Target, an acyl carrier protein from Planctomycetota: MDNPSQLANLEAAESKIIEYLKKIVGGAPRPDDSLAVLGVDSVAMAELTFELEKQFSIQIDDDILDVDTIRELTHYVLSRQKQ

Starting design, an antibody Fv of two chains, VH and VL: VH: EVQLQESGPSLVKPSQTLSLTCSVTGDSITGLSWSWIRKFPGNKLEYMGYITYSGTTKYHPSLKSRISITRDTSKNQHYLQLSSVTTEDTATYYCANRSLKYWGEGTLVTVSA VL: DIVLTQSPATLSVTPGDSVSLSCRASQSTSGALHWYQQKSHESPRLLIKYLDIQMSGIPSRFSGSGSGTDFTLSINSVETEDFGMYFCQQSVENPRTFGGGTKLEIK

Here is the predicted structure of the unmutated complex.
Amino acid sequence: MDNPSQLANLEAAESKIIEYLKKIVGGAPRPDDSLAVLGVDSVAMAELTFELEKQFSIQIDDDILDVDTIRELTHYVLSRQKQ
Amino acid sequence: EVQLQESGPSLVKPSQTLSLTCSVTGDSITGLSWSWIRKFPGNKLEYMGYITYSGTTKYHPSLKSRISITRDTSKNQHYLQLSSVTTEDTATYYCANRSLKYWGEGTLVTVSA
Amino acid sequence: DIVLTQSPATLSVTPGDSVSLSCRASQSTSGALHWYQQKSHESPRLLIKYLDIQMSGIPSRFSGSGSGTDFTLSINSVETEDFGMYFCQQSVENPRTFGGGTKLEIK
């Protein structure tokens, strides 16, 4: 049985990711927005990857290239946080 | 928008090497990673492994002594070689991208004496 | 390796019924859990990625949920085209693994 704090962790992680993306691409990124459509290019992706590894204490692997939206990115990031 | 098609023999004898080709067409396929999956009789799926854009491979541990996934980017093709096959390797073989969003049609390969 | 256990193995329903298919992981997958449909003589089709994100073109009656080690694919009001096999799959670690599948069949 899942506990409510896992849902809160998802929402908190998503908010942090959105906040950082606002700094990179501006505007008002939303969970369903595509990273590519938001204009996250290779330079921005490298910066994003570095920050995600630091803030969430994770190792980013090549699966990040298959991530499309911010919500997908959030799920991916949390999946890389080892128990 | 991405299409994959498997090709190769449908019958392979035990102890031989199974060799399959996946041909890929579509927009923006440069930079994708490619994989092979097989479905055994009884509906069990196995993620056999993948090759990344940079050429790095990852294989299922049970197959790593017998499997090779390679690619030819100029032809938009990637390949599966599985050596020393037995009847236990009889399956439908699918090529796909690494995240399994795009799948080929699948090809049945029977290993039989 | 992460073992995914799907239950039930077979689910017999009448069109119009709502159903839930279970996938249980031997280790936490968080949100890196995906669902596929495979109809007879077809390739698998990705329905839901990353726990609960419905792929474009998938009917809204399909939804995913769960967390930790317990995950569910829900089909609200099953239609005749929904019968077939359903698989869960994890992308937390290598090797990537699939569940054993649930066969959804007409009662």

All binding outcomes here are computational predictions, as are the structures; nothing has been measured at the bench. Residues are numbered sequentially along each chain. Those marked VH or VL belong to the binder, and all others belong to the target.

The site is strongly acidic along one side. D61, D62, D63 and D66 lie close together, with L65 and V67 among them, and E72 is nearby. Beyond them a helix presents H75, Y76, L78, S79 and R80. In the starting design, VH R98 pairs its positive charge with D63 and D66, and VH S99 packs on D66. VL K49 forms a salt bridge with E72, while VL Y50 packs across V67, E72, H75 and Y76. VL R96 pairs with D63 but also sits near the like-charged R80.

## Trial 1: VL V92Y + E93D

Problem: VL V92, in CDR-L3, lies at the edge of S79 and R80, and VL E93 only grazes K82. What happens if they become tyrosine and aspartate?

Solution: The variant is far inferior by the score, so the working design is unchanged. Y92 does pack on S79, but D93 holds nothing steadily. Elsewhere, VH R98 loses its salt bridge with D66, while VH S33 and N97 gain H-bonds to D62 and D66. These mixed changes do not explain so large a drop.

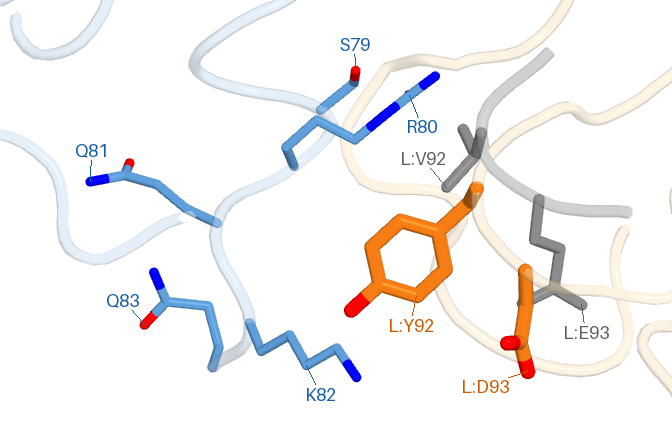
VL V92Y + E93D beside S79, R80 and K82, with the old side chains gray, the new ones orange and the target blue. Only one of the repeated predictions is pictured each time, with dashes for its possible hydrogen bonds; only those that persist from model to model count as bonds in the text.

## Trial 2: VH T52R + VL L51R

Problem: VH T52, in CDR-H2, sits at the fringe of D62, and VL L51, in CDR-L2, packs on H75. Does an arginine at both positions help against an acidic site?

Solution: By the score this pair is far inferior, and the working design stays. VH R52 gains a salt bridge with D62, yet VL R51 merely skims L10 and H75. Exchanging a nonpolar side chain for a charged one probably sacrifices packing at H75.

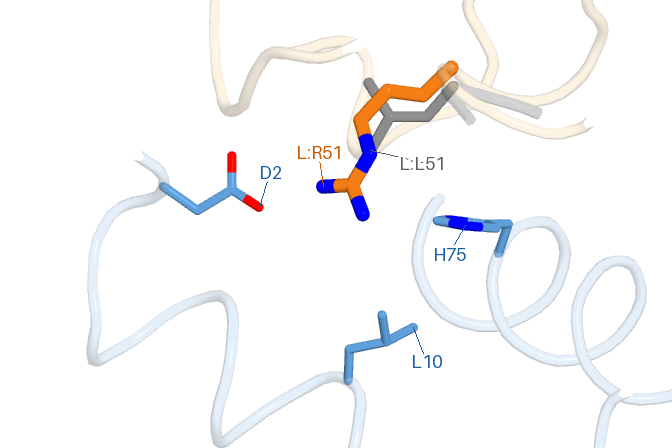
VL L51R near D2, L10 and H75.

## Trial 3: VL G31L + Y50I

Problem: VL G31, in CDR-L1, makes only marginal contact with H75 and S79. VL Y50 packs on four target residues and forms a backbone H-bond to H75. Can two aliphatic side chains replace them?

Solution: No; the result is far inferior by the score, and neither replacement is kept. The binder is predicted in a different pose, with L31 on G39, V40 and D41, and I50 only near V40, M45 and L65. Greasier side chains may favor this other patch, though the pair cannot be separated.

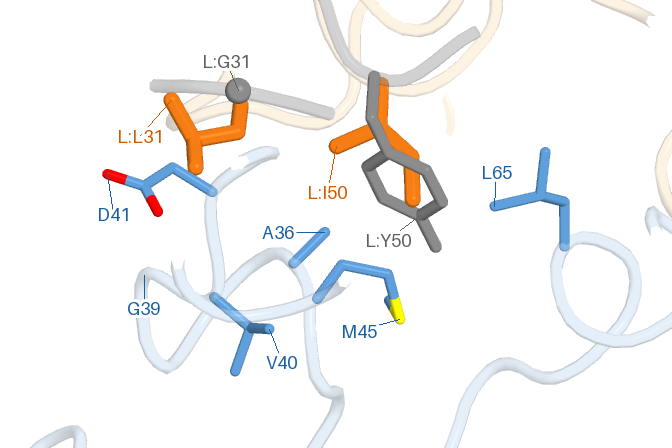
VL Y50I + G31L near V40, D41 and L65, with the old binder laid onto the new pose.

## Trial 4: VH Y53R + VL G31T

Problem: VH Y53, in CDR-H2, has no steady contact, and VL G31 still only grazes H75 and S79. What do arginine and threonine bring?

Solution: This variant is superior by the score and becomes the working design. T31 packs on H75 and its side chain H-bonds to that residue's backbone, while R53 lies at the margin of D62 and L65. VH R98 and VL R96 both gain salt bridges with D61, although R98 gives up D66. Threonine plausibly helps by offering a hydroxyl that glycine lacks, but the two replacements are not tested apart.

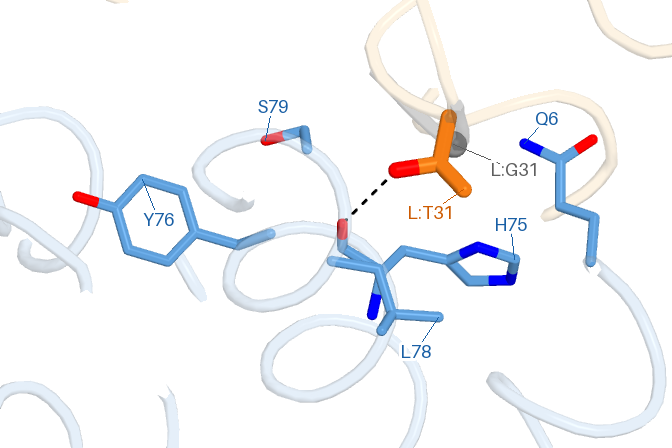
VL G31T beside H75, L78 and S79.

## Trial 5: VH S33M + R98K, VL I53V + R96Y

Problem: In the working design, VH R98 packs on D61, D62 and D63 and bridges D61 and D63. VL R96 bridges the same two acids, VL I53 packs on R71, E72 and H75, and VH S33 is just within reach of D62. How does this fourfold replacement fare?

Solution: It is far inferior by the score, and the working design holds. The prediction does not settle on a reliable placement, so no new contacts can be read. Losing the positive charge of R96 beside the acids may contribute, but four changes are mixed here.

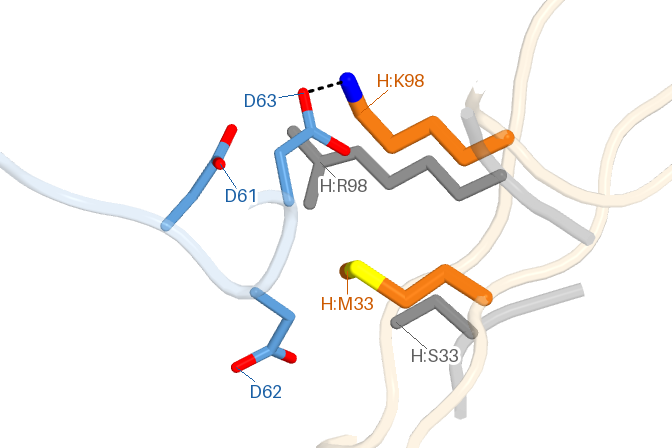
VH R98K + S33M near D61, D62 and D63.

## Trial 6: VH S99Y + VL Y50I

Problem: VH S99, in CDR-H3, H-bonds to D66 and packs on it. VL Y50 packs on H75 and Y76. What follows from enlarging the first and removing the ring from the second?

Solution: The pair comes out far inferior by the score and is not adopted. Again the binder cannot be placed with confidence. Tyrosine may be too large for the space serine occupies, but the result does not say which replacement does the harm.

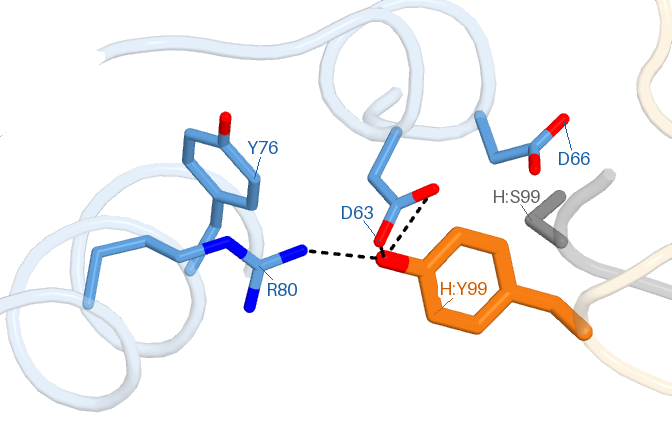
VH S99Y near D63, D66 and Y76.

## Trial 7: VH T52I + S99T, VL I53V + V92D

Problem: VH T52 packs on D62, VH S99 holds D66, VL I53 packs on R71, E72 and H75, and VL V92 hovers by S79 and R80. Are these four modest changes in size and polarity tolerated?

Solution: They are not: the set is far inferior by the score, and the working design carries on. No dependable pose emerges, so the contacts cannot explain the loss. One possibility is that D92 adds negative charge to a binder facing many acids.

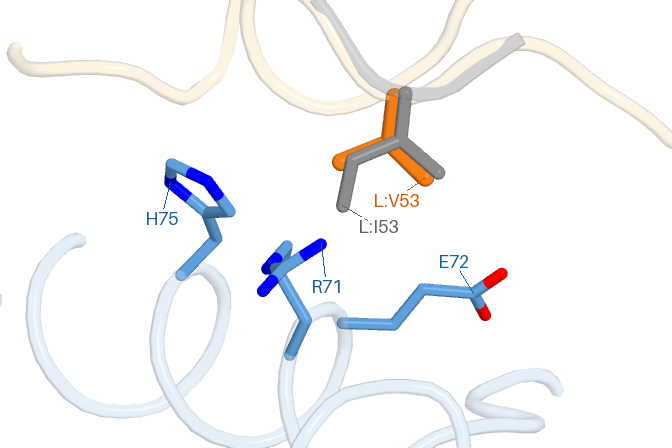
VL I53V near R71, E72 and H75, with the variant laid onto the earlier design's pose.

## Trial 8: VH R98K + VL R96Y

Problem: Both arginines bridge D61 and D63. Can lysine stand in for one and tyrosine for the other?

Solution: The variant is far inferior by the score, leaving the working design as it was. K98 keeps both salt bridges, but Y96 has no steady contact. VH S99 stops packing on D66, and VL S91 loses its backbone H-bond to R80. The missing positive charge at VL 96 may be part of the weakness, though R98K is not cleared.

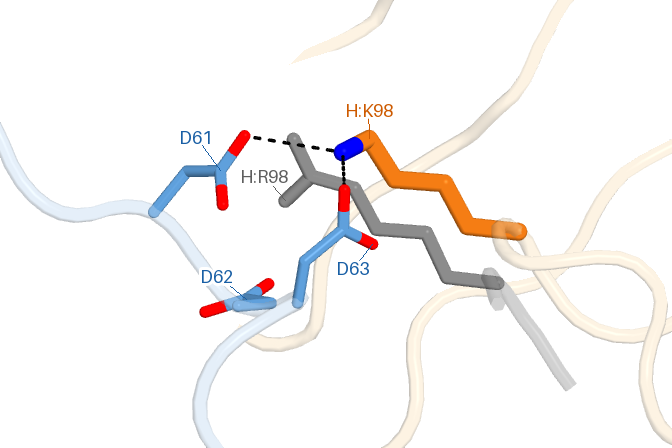
VH R98K beside D61, D62 and D63.

## Trial 9: VH R53Q + VL D52R

Problem: VH R53 lies at the margin of D62 and L65, and VL D52, in CDR-L2, just reaches H75. What if the first loses its charge and the second reverses it?

Solution: Far inferior by the score, the pair is dropped. R52 finds a salt bridge with D2, while Q53 has no steady contact. Removing positive charge near D62 may hurt, but the contacts do not account for so large a fall.

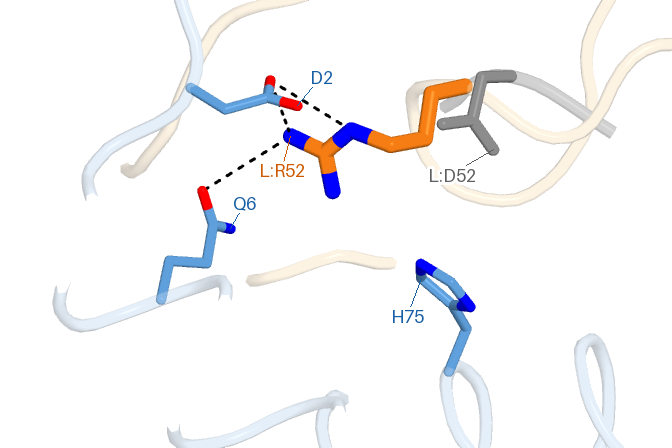
VL D52R near D2, Q6 and H75.

## Trial 10: VL S30A + Y50F

Problem: VL S30, in CDR-L1, packs on S79, and VL Y50 packs on H75 and Y76. Each replacement removes a hydroxyl and little else. Does that matter?

Solution: The variant is inferior by the score, though not drastically, and the working design remains. A30 and F50 keep the packing of their predecessors, and VL T31 shifts its H-bond from the backbone of H75 to the residue's side chain. The lost hydroxyls may matter on this partly polar surface, but the contacts do not show how.

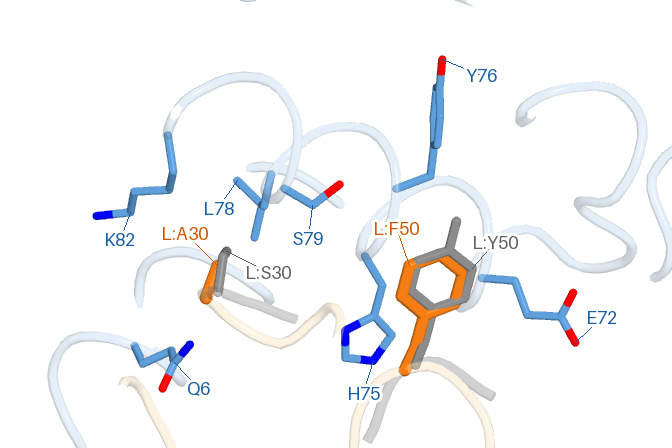
VL Y50F + S30A near H75, Y76 and S79.

## Trial 11: VH L32I, VL S30Y + K49N + Y50E

Problem: VL K49 bridges E72 and its side chain H-bonds to the backbone of D66. VL Y50 packs on H75 and Y76, VL S30 packs on S79, and VH L32 barely meets D66. What does this set of four do?

Solution: It proves far inferior by the score, and nothing is carried forward. The predicted placement is not reliable. K49N removes a positive charge and Y50E adds a negative one, probably a poor trade against an acidic site.

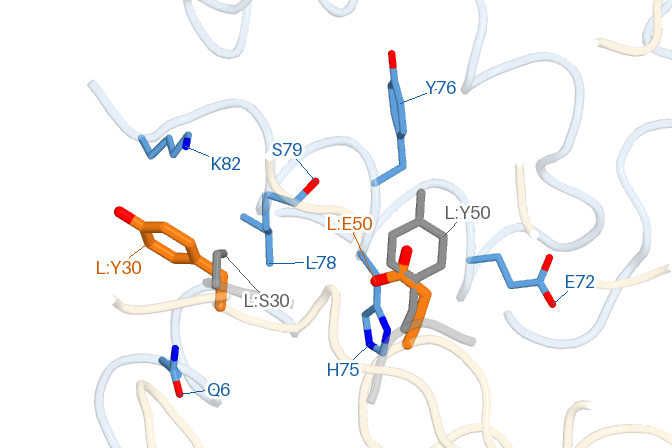
VL Y50E + S30Y near E72, H75, Y76 and S79.

## Trial 12: VH R53L + S99Y

Problem: VH R53 is at the fringe of D62 and L65, while VH S99 H-bonds to D66 and packs on it. Can leucine and tyrosine do better?

Solution: By the score they are far inferior, so the working design stands. Y99 still packs on D66 but loses the H-bond, and L53 holds nothing steadily. VH R98 exchanges its salt bridge with D61 for one with D66, and VL S91 loses its H-bond to R80. The bulk of tyrosine is a plausible cause, with R53L as a possible partner.

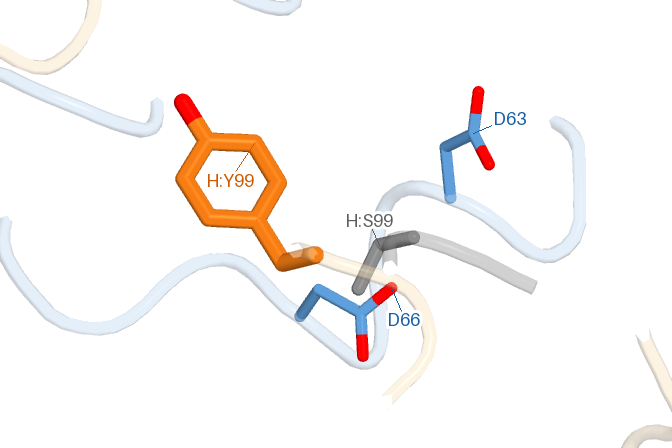
VH S99Y beside D63 and D66.

## Trial 13: VH R98K + VL V92D

Problem: VH R98 bridges D61 and D63, and VL V92 only brushes S79 and R80. Do a lysine and a new acid improve the charge pairing?

Solution: On paper they do, with K98 bridging D61, D62 and D63, and D92 bridging K82. Yet the variant is far inferior by the score and is set aside. VL S30 no longer packs on S79 and VL S91 loses R80, so the added bridges perhaps come at the expense of the VL contacts.

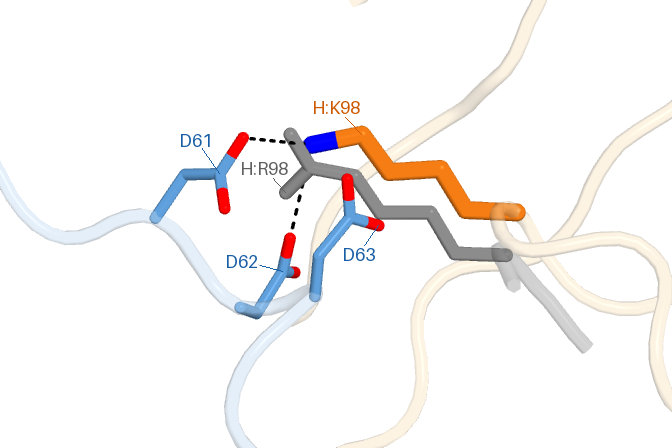
VH R98K near D61, D62 and D63.

## Trial 14: VL S30N + I53L

Problem: VL S30 packs on S79, and VL I53 packs on R71, E72 and H75. Would a larger polar side chain and a reshaped aliphatic one serve better?

Solution: The pair is inferior by the score, by a moderate margin, and the working design is kept. N30 still packs on S79 and its side chain adds H-bonds to the backbone of S79 and Q81, while L53 touches the same residues as I53. The contacts look as good or better, so they do not explain the result.

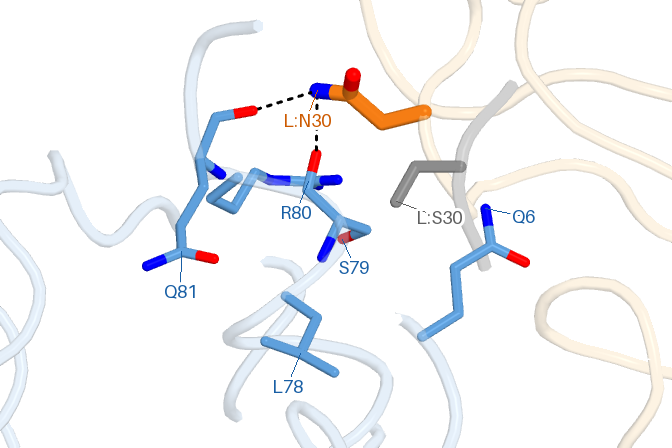
VL S30N near S79, R80 and Q81.

## Trial 15: VL Y50M + S91E

Problem: VL Y50 packs on H75 and Y76, and the backbone of VL S91, in CDR-L3, H-bonds to R80. Can methionine and glutamate take over?

Solution: The outcome is far inferior by the score, and both are discarded. The pose is too uncertain to give new contacts. Methionine lacks tyrosine's aromatic ring, which may matter beside H75 and Y76, but S91E could equally be at fault.

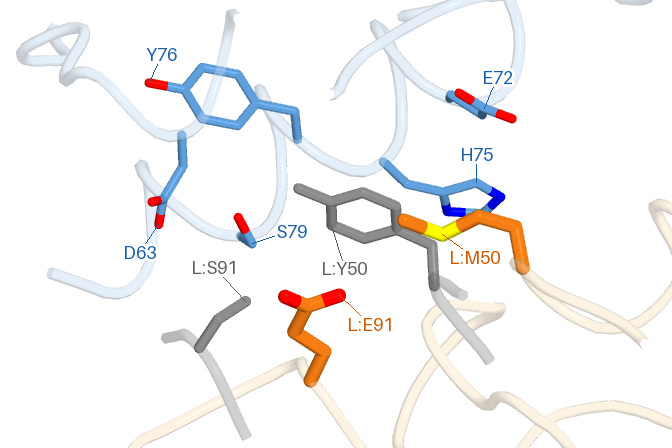
VL Y50M + S91E near D63, H75, Y76 and S79.

## Trial 16: VH R98L + VL D52E

Problem: VH R98 bridges D61 and D63 and packs on D61, D62 and D63. VL D52 only just touches H75. What if the first becomes nonpolar and the second gains length?

Solution: The variant is superior by the score and becomes the working design. L98 keeps packing on D63 alone, whereas E52 now H-bonds to H75 and packs on it. Glutamate's extra length probably helps it engage H75. Why losing two salt bridges is tolerated is not clear from the contacts.

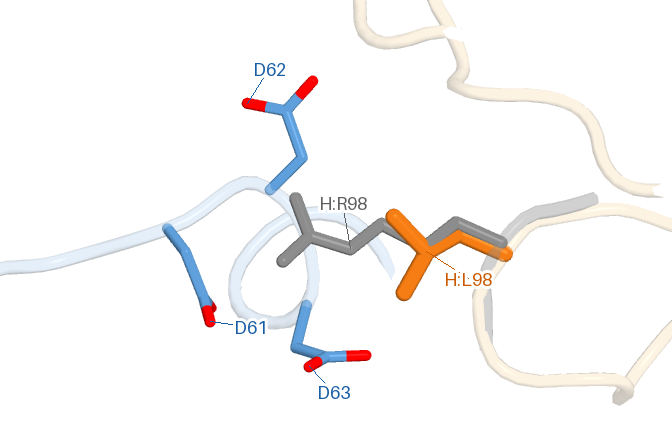
VH R98L beside D61, D62 and D63.

## Trial 17: VH N97Y + VL Y50V

Problem: VH N97, in CDR-H3, H-bonds to D66, and VL Y50 packs on H75 and Y76. How does the working design respond to tyrosine at the first and valine at the second?

Solution: Badly: the pair is far inferior by the score and goes no further. No firm placement is predicted. Valine is much smaller than tyrosine and has no ring, so packing at H75 and Y76 may suffer, though N97Y is not ruled out.

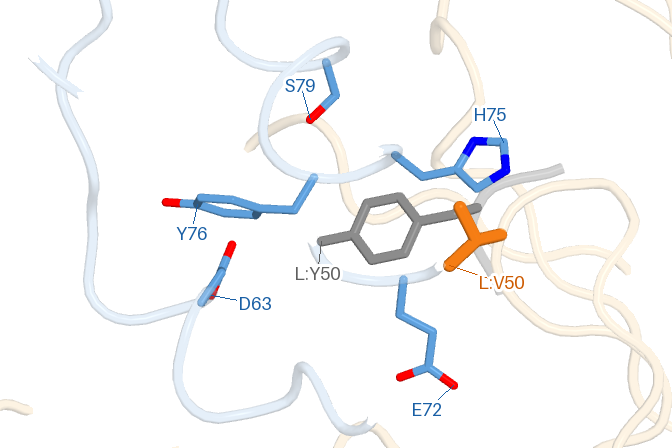
VL Y50V near H75, Y76 and S79.

## Trial 18: VH G31S + S99G, VL L51I + Q54R

Problem: VH S99 H-bonds to D66 and packs on it. VH G31 lies near L65, VL L51 is on the edge of M1 and H75, and VL Q54 has no steady contact. What does this set change?

Solution: It is superior by the score and becomes the working design. G99 keeps hold of D66 through a backbone H-bond, and VH L32 now packs on L65. S31 and I51 remain marginal, R54 touches nothing steadily, and VL R96 loses D61 but keeps D63. The small glycine may suit the tight contact at D66, but four replacements share the result.

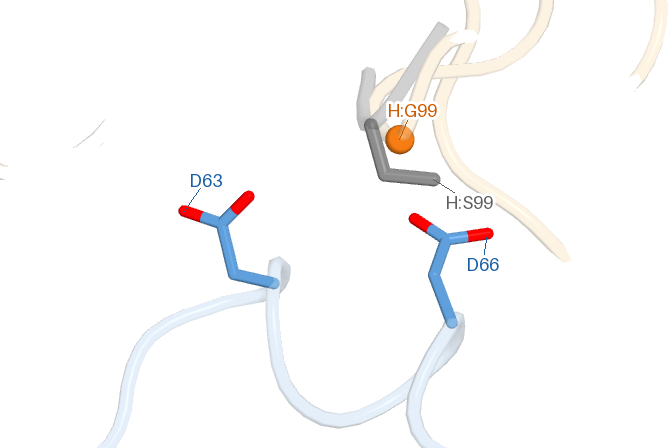
VH S99G beside D63 and D66.

## The overall best and what the site wants

The design from trial 18 is the overall best, far superior to the starting design by the score: VH: EVQLQESGPSLVKPSQTLSLTCSVTGDSITSLSWSWIRKFPGNKLEYMGYITRSGTTKYHPSLKSRISITRDTSKNQHYLQLSSVTTEDTATYYCANLGLKYWGEGTLVTVSA VL: DIVLTQSPATLSVTPGDSVSLSCRASQSTSTALHWYQQKSHESPRLLIKYIEIRMSGIPSRFSGSGSGTDFTLSINSVETEDFGMYFCQQSVENPRTFGGGTKLEIK

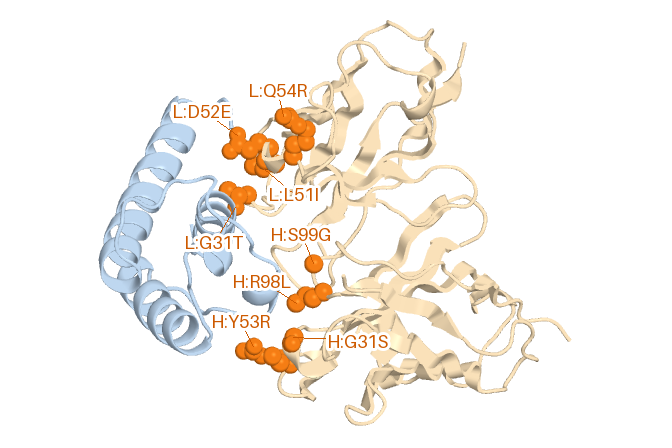
The whole final complex, with the target pale blue, the binder pale orange and the side chains that differ from the start as orange spheres.

The predictions favor a binder that holds the helix around H75 with VL and the acidic stretch with both chains. At VL 50, tyrosine packs on H75 and Y76. Isoleucine, phenylalanine, glutamate, methionine and valine all lose there, always alongside another replacement, so keeping tyrosine is the cautious choice. VL 31 favors a small side chain with a hydroxyl: threonine is in a winning pair, leucine in a losing one. At VL 52, glutamate reaches H75 better than aspartate does, and arginine appears only in a losing pair.

VL K49 and R96 supply positive charge opposite E72 and D63, and the variants that remove either one fare far worse, though never in isolation. Positive charge is not needed everywhere, however. At VH 98, leucine belongs to a winning pair, while lysine fails in three combinations even where its salt bridges persist. Counting salt bridges is therefore a poor guide.

Near D66, the predictions favor a small residue at VH 99. Glycine is in a winning set, while tyrosine and threonine appear only in losing ones. VH N97 also holds D66 and is best left alone. VL S30 and I53 have no replacement that helps, even when the contacts survive.

What to avoid, then, is bulk at VH 99, loss of the ring at VL 50, and loss of positive charge at VL 49 or 96. Because every trial combines replacements, these remain leanings to test one position at a time.